# A nanobody against an archaeal cofactor biosynthesis protein

## The starting interface

The starting design is a nanobody (VHH) modelled against an archaeal dinitrogenase iron-molybdenum cofactor biosynthesis domain-containing protein. All structures and binding changes described here are computed rather than measured.

Target: MTNKVGIPVNGSNVSGPGEGTEIHIFEVENTKYKLVESYENPAIKATSTRGIHMLKSVLSKNVNAIIVSEIGAPGVNFLKNKIKIYYANNMNENEAMEFYINSKLEEITVATHESPHHDGNTHKL

Starting nanobody: QVQLQESGGGLVQAGGSLRLSCAASGSSISNLNAGWYRQAPGKQREFVAISTVKATLAAGSVKGRFTISRDNAKNTVYLQMNSLEPEDTAVYYCNVRSGDQSYWGQGTQVTVSA

The predicted pose of the binder on its target:
Amino acid sequence: MTNKVGIPVNGSNVSGPGEGTEIHIFEVENTKYKLVESYENPAIKATSTRGIHMLKSVLSKNVNAIIVSEIGAPGVNFLKNKIKIYYANNMNENEAMEFYINSKLEEITVATHESPHHDGNTHKL
Amino acid sequence: QVQLQESGGGLVQAGGSLRLSCAASGSSISNLNAGWYRQAPGKQREFVAISTVKATLAAGSVKGRFTISRDNAKNTVYLQMNSLEPEDTAVYYCNVRSGDQSYWGQGTQVTVSA
């Protein structure tokens, strides 16, 4: 069974779902990883719900997890019980994957964005 | 915004030790990721070690021999290199990352003789 990880990136830097220009899909085998797909982030062309478009696209790739530098409550709720979300601050994608395969990334269970309410009353993903 | 100055490189016999220092100025690095990369002649720059706020990680080729640490009061990052081998010969670069910005030092040469 192949383990896959999706990462929104800006250049090579890990970003939030709606902020990255590309989505990179990595395949993980034991302690090794490789980039297997790179495609334009559909959030770029969206006029609304930008991050949800990204999240739907990455789910269609059958990933087991995503790695993001930020994510809002709508995104966390959207992925609840579907895949795991990992946090990578100030990292490029290769650093994030090294931390991921070594089980050193923090799992996100609550949004990283500020909100008037913790229940995700936000227009941004 | 962040300026980095490496020091501590030099010539050492195989099996020896060196401690590299990376002094940062311009801004505090205490909440940033900081690390070390190296580049041997004719090769691509490769990851050596990184320190986040919460954790450290070293590349498999140096794990157990090299240890990254930091002293936030001195705004400085260290690389302790033990059991050096000729294959560790390279220019070592300090790196600090803040968001999309990556800051690099000028590098310090480490040469390990047989």
């Amino acid at each position: 069974m192949t383990n896959k990880v999706g990462i929104p990136v800006n250049g090579s830097n890990v970003s939030g779902p709606g902020e990255g220009t590309e989505i990179h899909i990595f395949e993980v085998e034991n302690t090794k990883y490789k980039l297997v797909e790179s495609y334009e982030n559909p959030a770029i062309k969206a006029t609304s719900t930008r991050g949800i478009h990204m999240l739907k696209s990455v789910l269609s790739k059958n990933v087991n997890a995503i790695i993001v530098s930020e994510i809002g409550a709508p995104g966390v709720n959207f992925l609840k019980n579907k895949i795991k979300i990992y946090y990578a601050n100030n990292m490029n994608e290769n650093e994030a994957m090294e931390f991921y395969i070594n089980s050193k990334l923090e799992e996100i269970t609550v949004a990283t964005h500020e909100s008037p309410h913790h229940d995700g009353n936000t227009h941004k993903l | 915004q962040v300026q980095l100055q490496e020091s501590g490189g030099g010539l050492v016999q195989a099996g020896g030790s060196l401690r590299l220092s990376c002094a940062a100025s311009g801004s505090s690095i205490s909440n940033l990721n900081a690390g070390w990369y190296r580049q041997a002649p004719g090769k691509q720059r490769e990851f050596v070690a990184i320190s986040t706020v919460k954790a450290t990680l070293a590349a498999g080729s140096v794990k157990g021999r090299f240890t990254i640490s930091r002293d936030n009061a001195k705004n400085t990052v260290y690389l302790q290199m033990n059991s050096l081998e000729p294959e560790d010969t390279a220019v070592y670069y300090c790196n600090v990352r803040s968001g999309d910005q990556s800051y690099w030092g000028q590098g310090t040469q480490v040469t390990v003789s047989a």

Residues are numbered sequentially along each chain, not by an antibody scheme.

The nanobody sits against a target helix bearing Glu95, Glu98, Phe99 and Asn102, and against the loops beside it. In CDR2, Ile50, Thr52 and Leu57 gather around target Phe99, while Lys54 forms a salt bridge with target Glu106. Framework Tyr37 and CDR3 Arg97 both engage target Glu95. Asn33 in CDR1 hydrogen-bonds to the backbone of target Asn89 and Asn90, and Asp100 in CDR3 reaches target Asn10 and Asn13.

Every edit is in the nanobody. Each variant is built on, and compared with, the best design so far, called the reference.

## Around target Glu95 and Phe99

With N95G, predicted affinity falls. The nanobody's Asn95 only grazes target Glu95, yet the glycine variant cannot be placed on the target with confidence. Glycine removes the side chain and frees the backbone, so it may loosen the base of CDR3.

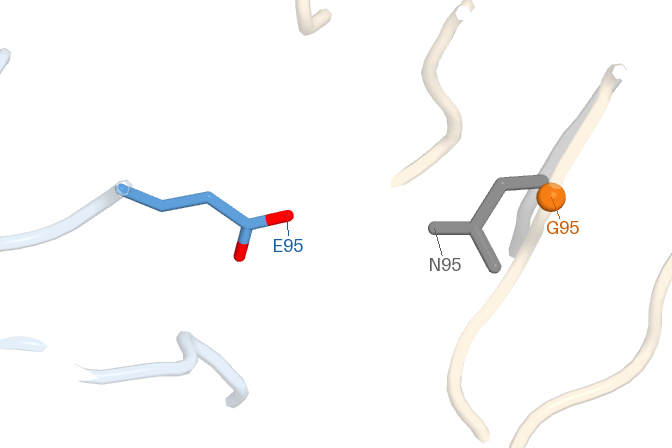
N95G near target Glu95, with the old side chain in gray, the new one in orange and target residues in blue. These views use one predicted model apiece and draw its polar contacts as dashes; a bond that most other predictions lack is treated as absent in the text.

I50E is predicted to impair binding severely. Ile50 rests against target Glu95 and Phe99, and with glutamate there no reliable pose emerges. A carboxylate would sit beside another negative charge and an aromatic ring, so repulsion and the cost of shedding water are both plausible causes.

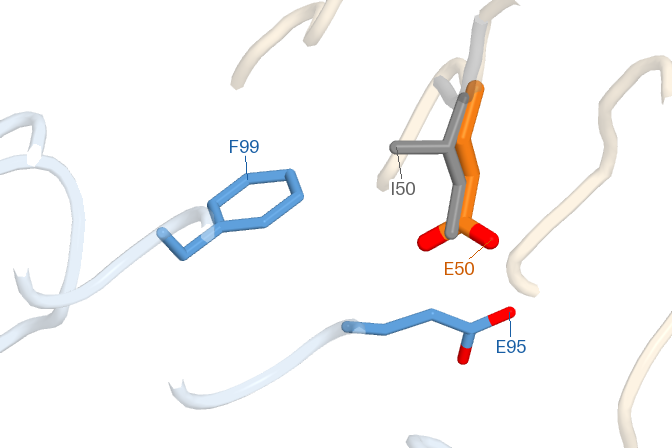
I50E laid onto the earlier design's pose, with target Glu95 and Phe99.

A55S leaves predicted binding about the same. Serine, like alanine, just brushes target Phe99, so the added hydroxyl seems to have little to do. Elsewhere, Tyr37 gains a hydrogen bond to target Asn92, without evident benefit. The starting design remains the reference.

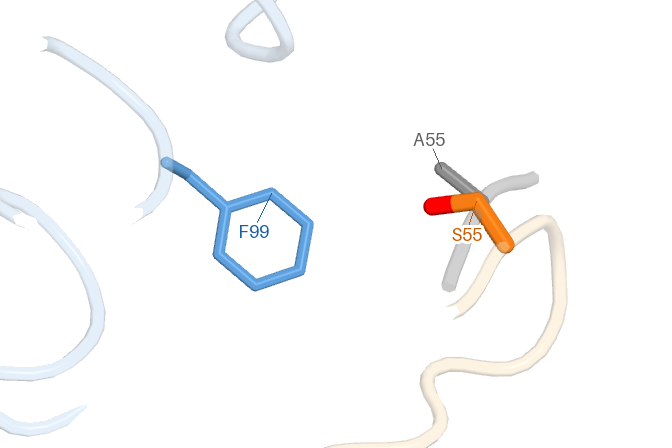
A55S beside target Phe99.

## CDR2 and CDR3 along the helix and its loops

L57W comes out far behind in the prediction. Leu57 nestles among target Glu98, Phe99, Asn102 and Lys104, where it can meet the ring and the carbon portions of the polar side chains. The tryptophan variant has no dependable placement, which suggests that its large, rigid indole does not fit.

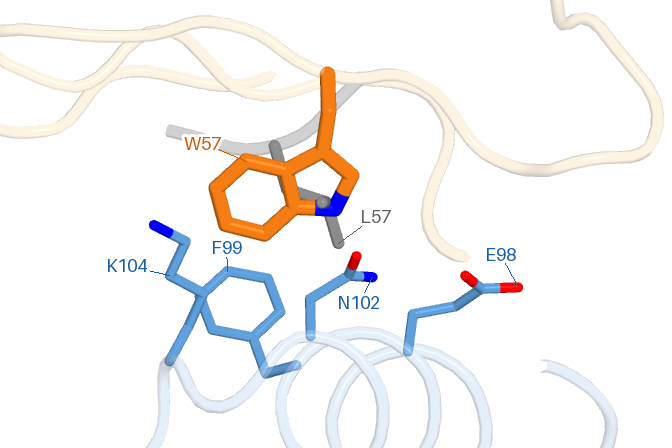
L57W among target Glu98, Phe99, Asn102 and Lys104.

For T56Y/L57H, the modelled interaction gets much weaker. The reference has a backbone hydrogen bond from Thr56 to target Lys104, alongside the packing of Leu57, whereas the variant's pose is uncertain. Adjacent rings may crowd this stretch, and histidine is more polar than leucine, but neither edit can be blamed alone.

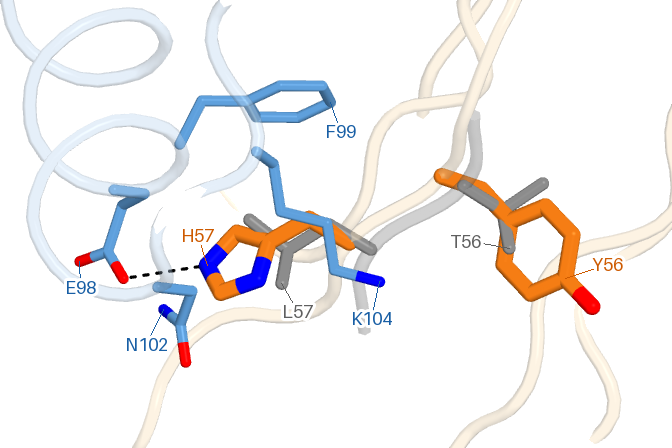
T56Y/L57H with target Glu98, Phe99, Asn102 and Lys104.

Predicted affinity drops sharply with T52W/D100Y. Thr52 lies against target Phe99, and Asp100 hydrogen-bonds to target Asn10 and Asn13. With aromatics at both positions, the model settles on no clear arrangement. Crowding near Phe99, disruption of the polar contacts, or both could be responsible.

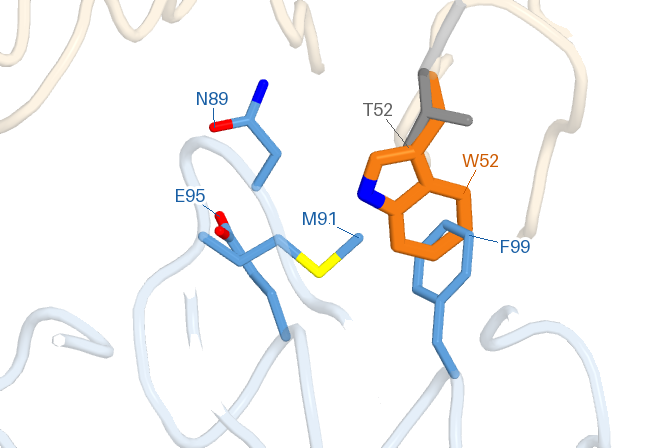
T52W laid onto the earlier design's pose, with target Asn89, Met91, Glu95 and Phe99.

Under R97S, predicted binding is far weaker. Arg97 forms a salt bridge with target Glu95, hydrogen-bonds to Asn13 and leans on Asn90 and Met91. Serine has neither the charge nor the reach for this work, which probably explains why the variant finds no convincing pose.

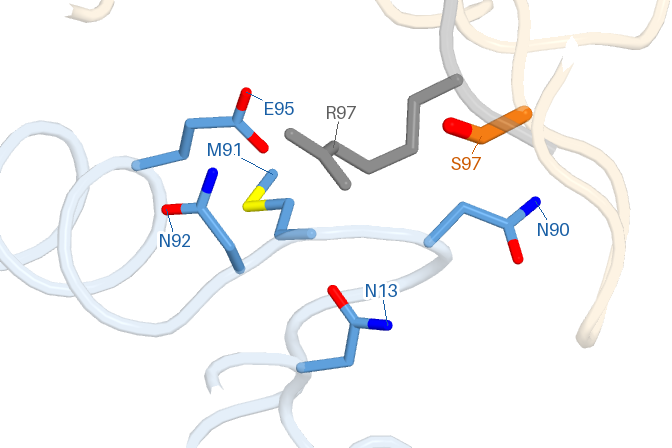
R97S with target Asn13, Asn90, Met91, Asn92 and Glu95.

G99A makes no appreciable difference to predicted affinity. The nanobody's Gly99 bonds to target Asn90 through its backbone, and alanine does likewise, so a methyl group appears tolerated. Neighboring Asp100 loses its backbone hydrogen bond to target Asn13 at no apparent cost. The reference is still the starting design.

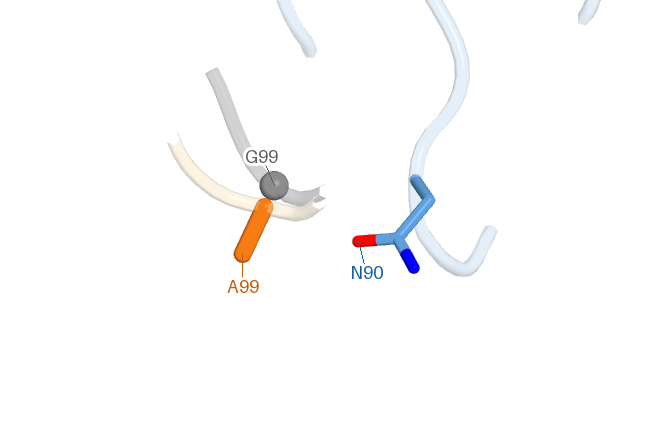
G99A next to target Asn90.

L57V is predicted to improve binding, and it becomes the reference. Like leucine, valine contacts target Glu98, Phe99, Asn102 and Lys104. Framework Lys63 gains a hydrogen bond to target Asn102, while Asp100 loses its backbone bond to Asn13. A shorter nonpolar side chain may let the surfaces settle closer, a reading consistent with the poor predictions for tryptophan and for the variant containing histidine.

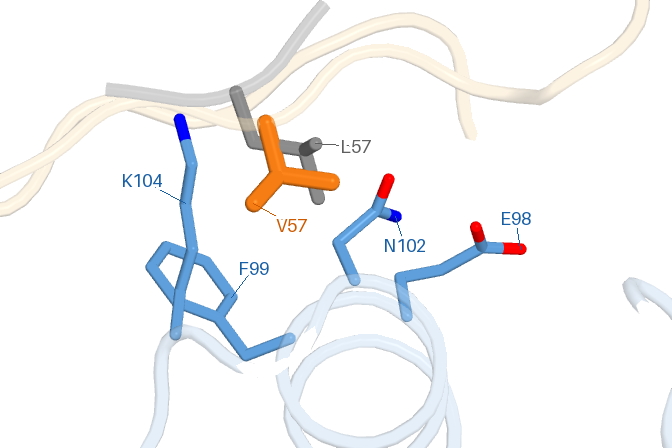
L57V among target Glu98, Phe99, Asn102 and Lys104.

## The surface around target Met91

With I50F/R97K, predicted affinity rises greatly, and both edits are carried forward. Phe50 keeps isoleucine's contacts with target Glu95 and Phe99 and extends to Met91, a good partner for an aromatic ring. Lys97 preserves the salt bridge to Glu95 and also lies against Met91. It gives up arginine's hydrogen bonds to target Asn13 and the Asn90 backbone, and the bond from Gly99 to Asn90 disappears too. Better nonpolar packing may outweigh these losses, although this variant cannot apportion the gain between its edits.

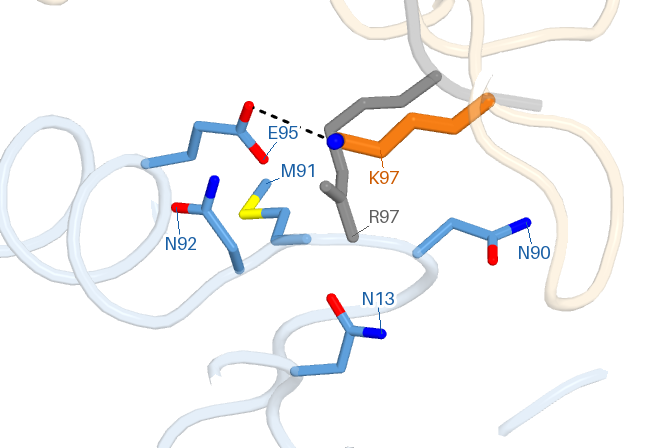
R97K with target Asn13, Asn90, Met91, Asn92 and Glu95.

The modelled interaction weakens greatly with N33M/A58D. Asn33 hydrogen-bonds to the backbone of target Asn89 and Asn90, whereas Met33 turns to Met91, Glu95 and Phe99. Phe50 loses contact with Met91 and Glu95, and Lys97 with Met91, as though methionine were competing for their space. Gly99 does regain its bond to Asn90.

Meanwhile Asp58 skims target Glu98 and Asn102, putting a negative charge near a glutamate that alanine only brushed. Either edit could account for the loss, and neither is kept.

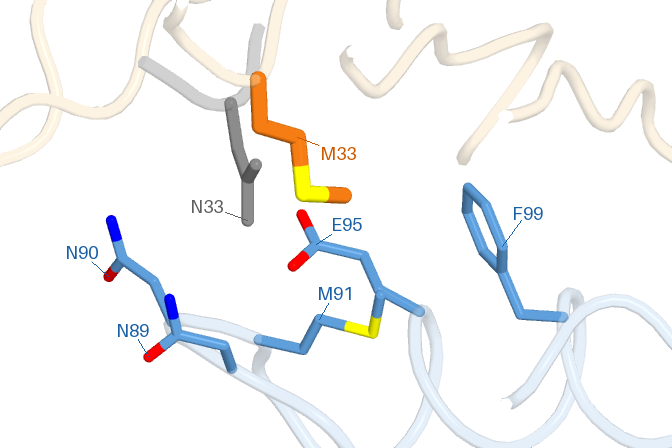
N33M with target Asn89, Asn90, Met91, Glu95 and Phe99.

## CDR1 and the base of CDR3

Predicted binding is essentially unchanged by S28T. Neither serine nor threonine makes lasting contact with the target from this CDR1 position, so the extra methyl has no partner. The reference stays as it is.

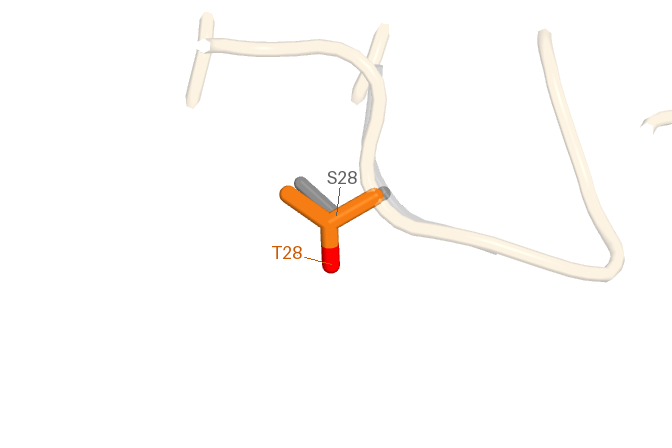
S28T, with no target residue close enough to be drawn.

S28T/N95L comes out ahead in the prediction and becomes the reference. Thr28 again stays clear of the target, and since S28T alone is neutral, Leu95 is the likelier cause. The contacts do not explain the gain: leucine, like asparagine, only grazes target Glu95, and Lys97 loses its contact with Met91. Taken with the glycine variant, this may mean that a substantial side chain supports the base of CDR3, and a nonpolar one does so better.

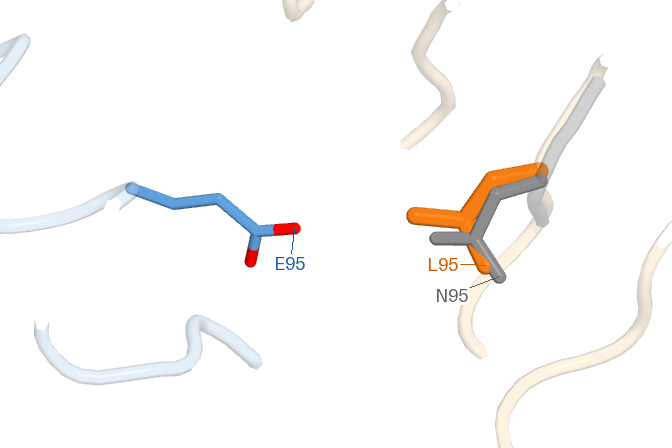
N95L near target Glu95.

## CDR2 and the patch at target Phe99

F50R/T56Q is predicted to impair binding heavily. In the reference, Phe50 covers target Met91, Glu95 and Phe99, while Thr56 now only lightly meets Phe99 and Lys104. The variant yields no trustworthy pose. Arginine might seem a match for Glu95, but Lys97 already pairs with that residue, and the patch is otherwise largely nonpolar. As with I50E, charge at this position is the likely problem, though T56Q may contribute.

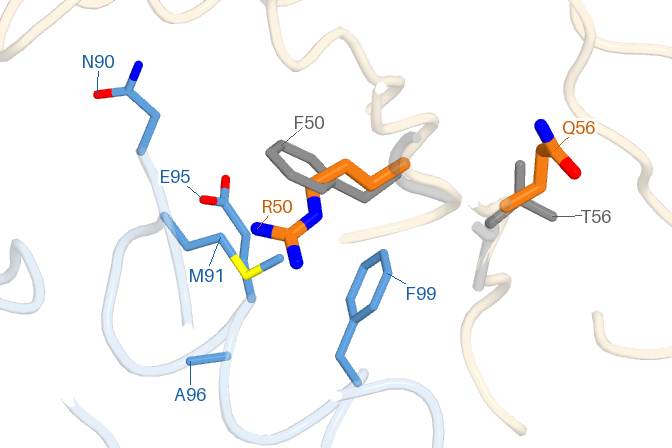
F50R/T56Q laid onto the earlier design's pose, with target Asn90, Met91, Glu95, Ala96 and Phe99.

A55Y comes out level with the reference in the prediction and is not kept. Ala55 now rests against target Lys104, and tyrosine does the same. Since both a small hydroxyl and a large ring are tolerated, this position probably lies at an open edge.

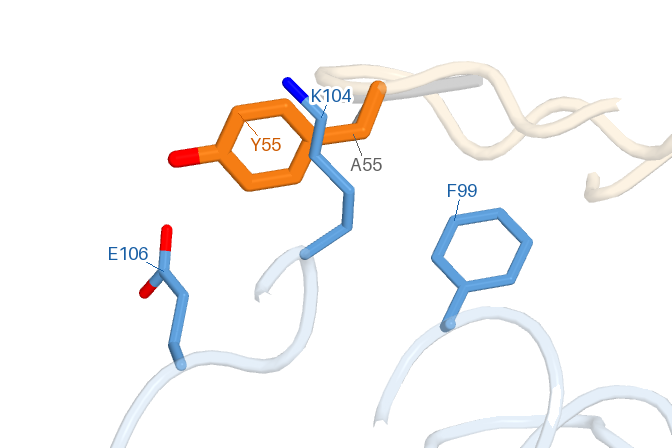
A55Y with target Phe99, Lys104 and Glu106.

When F50I restores the original residue, predicted affinity falls, so Phe50 stays. Isoleucine still meets target Glu95 and Phe99 but no longer reaches Met91, and the return of the bond from Gly99 to target Asn90 does not compensate. This variant isolates position 50 and suggests that phenylalanine supplies at least part of the I50F/R97K gain. The separate effect of R97K remains unknown.

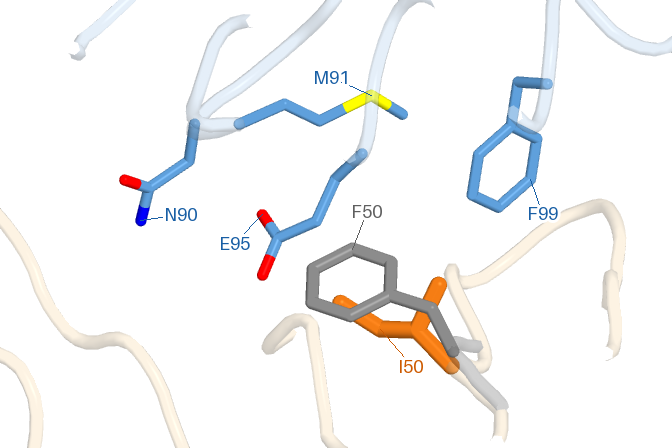
F50I with target Asn90, Met91, Glu95 and Phe99.

## The final complex

The best design overall carries S28T/I50F/L57V/N95L/R97K. Its predicted binding is far stronger than that of the starting design, and its interface is modelled with confidence.

Final nanobody: QVQLQESGGGLVQAGGSLRLSCAASGSTISNLNAGWYRQAPGKQREFVAFSTVKATVAAGSVKGRFTISRDNAKNTVYLQMNSLEPEDTAVYYCLVKSGDQSYWGQGTQVTVSA

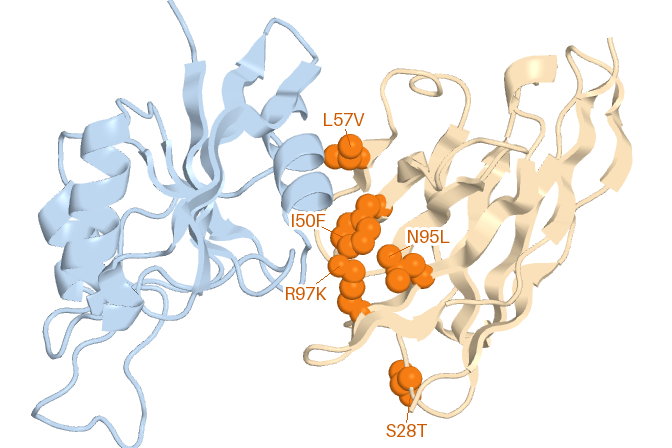
The whole final complex, with the target in pale blue, the nanobody in pale orange and side chains that differ from the start as orange spheres.

## What the predictions favor

The predictions favor nonpolar cover for target Met91 and Phe99. Phenylalanine at nanobody position 50 spans both, with Thr52 alongside, and a compact valine at 57 fits among target Glu98, Phe99, Asn102 and Lys104. Framework Phe47 adds packing against target Glu95 and Glu98.

Target Glu95 appears to want a long, positive side chain at nanobody position 97, accompanied by the hydrogen bond from Tyr37. Around this center, Asn33 bonds to the target's Asn89–Asn90 backbone, Lys54 pairs with target Glu106 and Lys63 bonds to target Asn102. Leucine is the favored residue at nanobody position 95, probably for indirect reasons, while positions 28, 55 and 99 tolerate the edits tried.

The predictions argue against charge at nanobody position 50, a bulky ring at 57, a short neutral residue at 97 and glycine at 95. Large aromatics at 52, 56 or 100, glutamine at 56, methionine at 33 and aspartate at 58 also call for caution, though each appears only alongside another edit.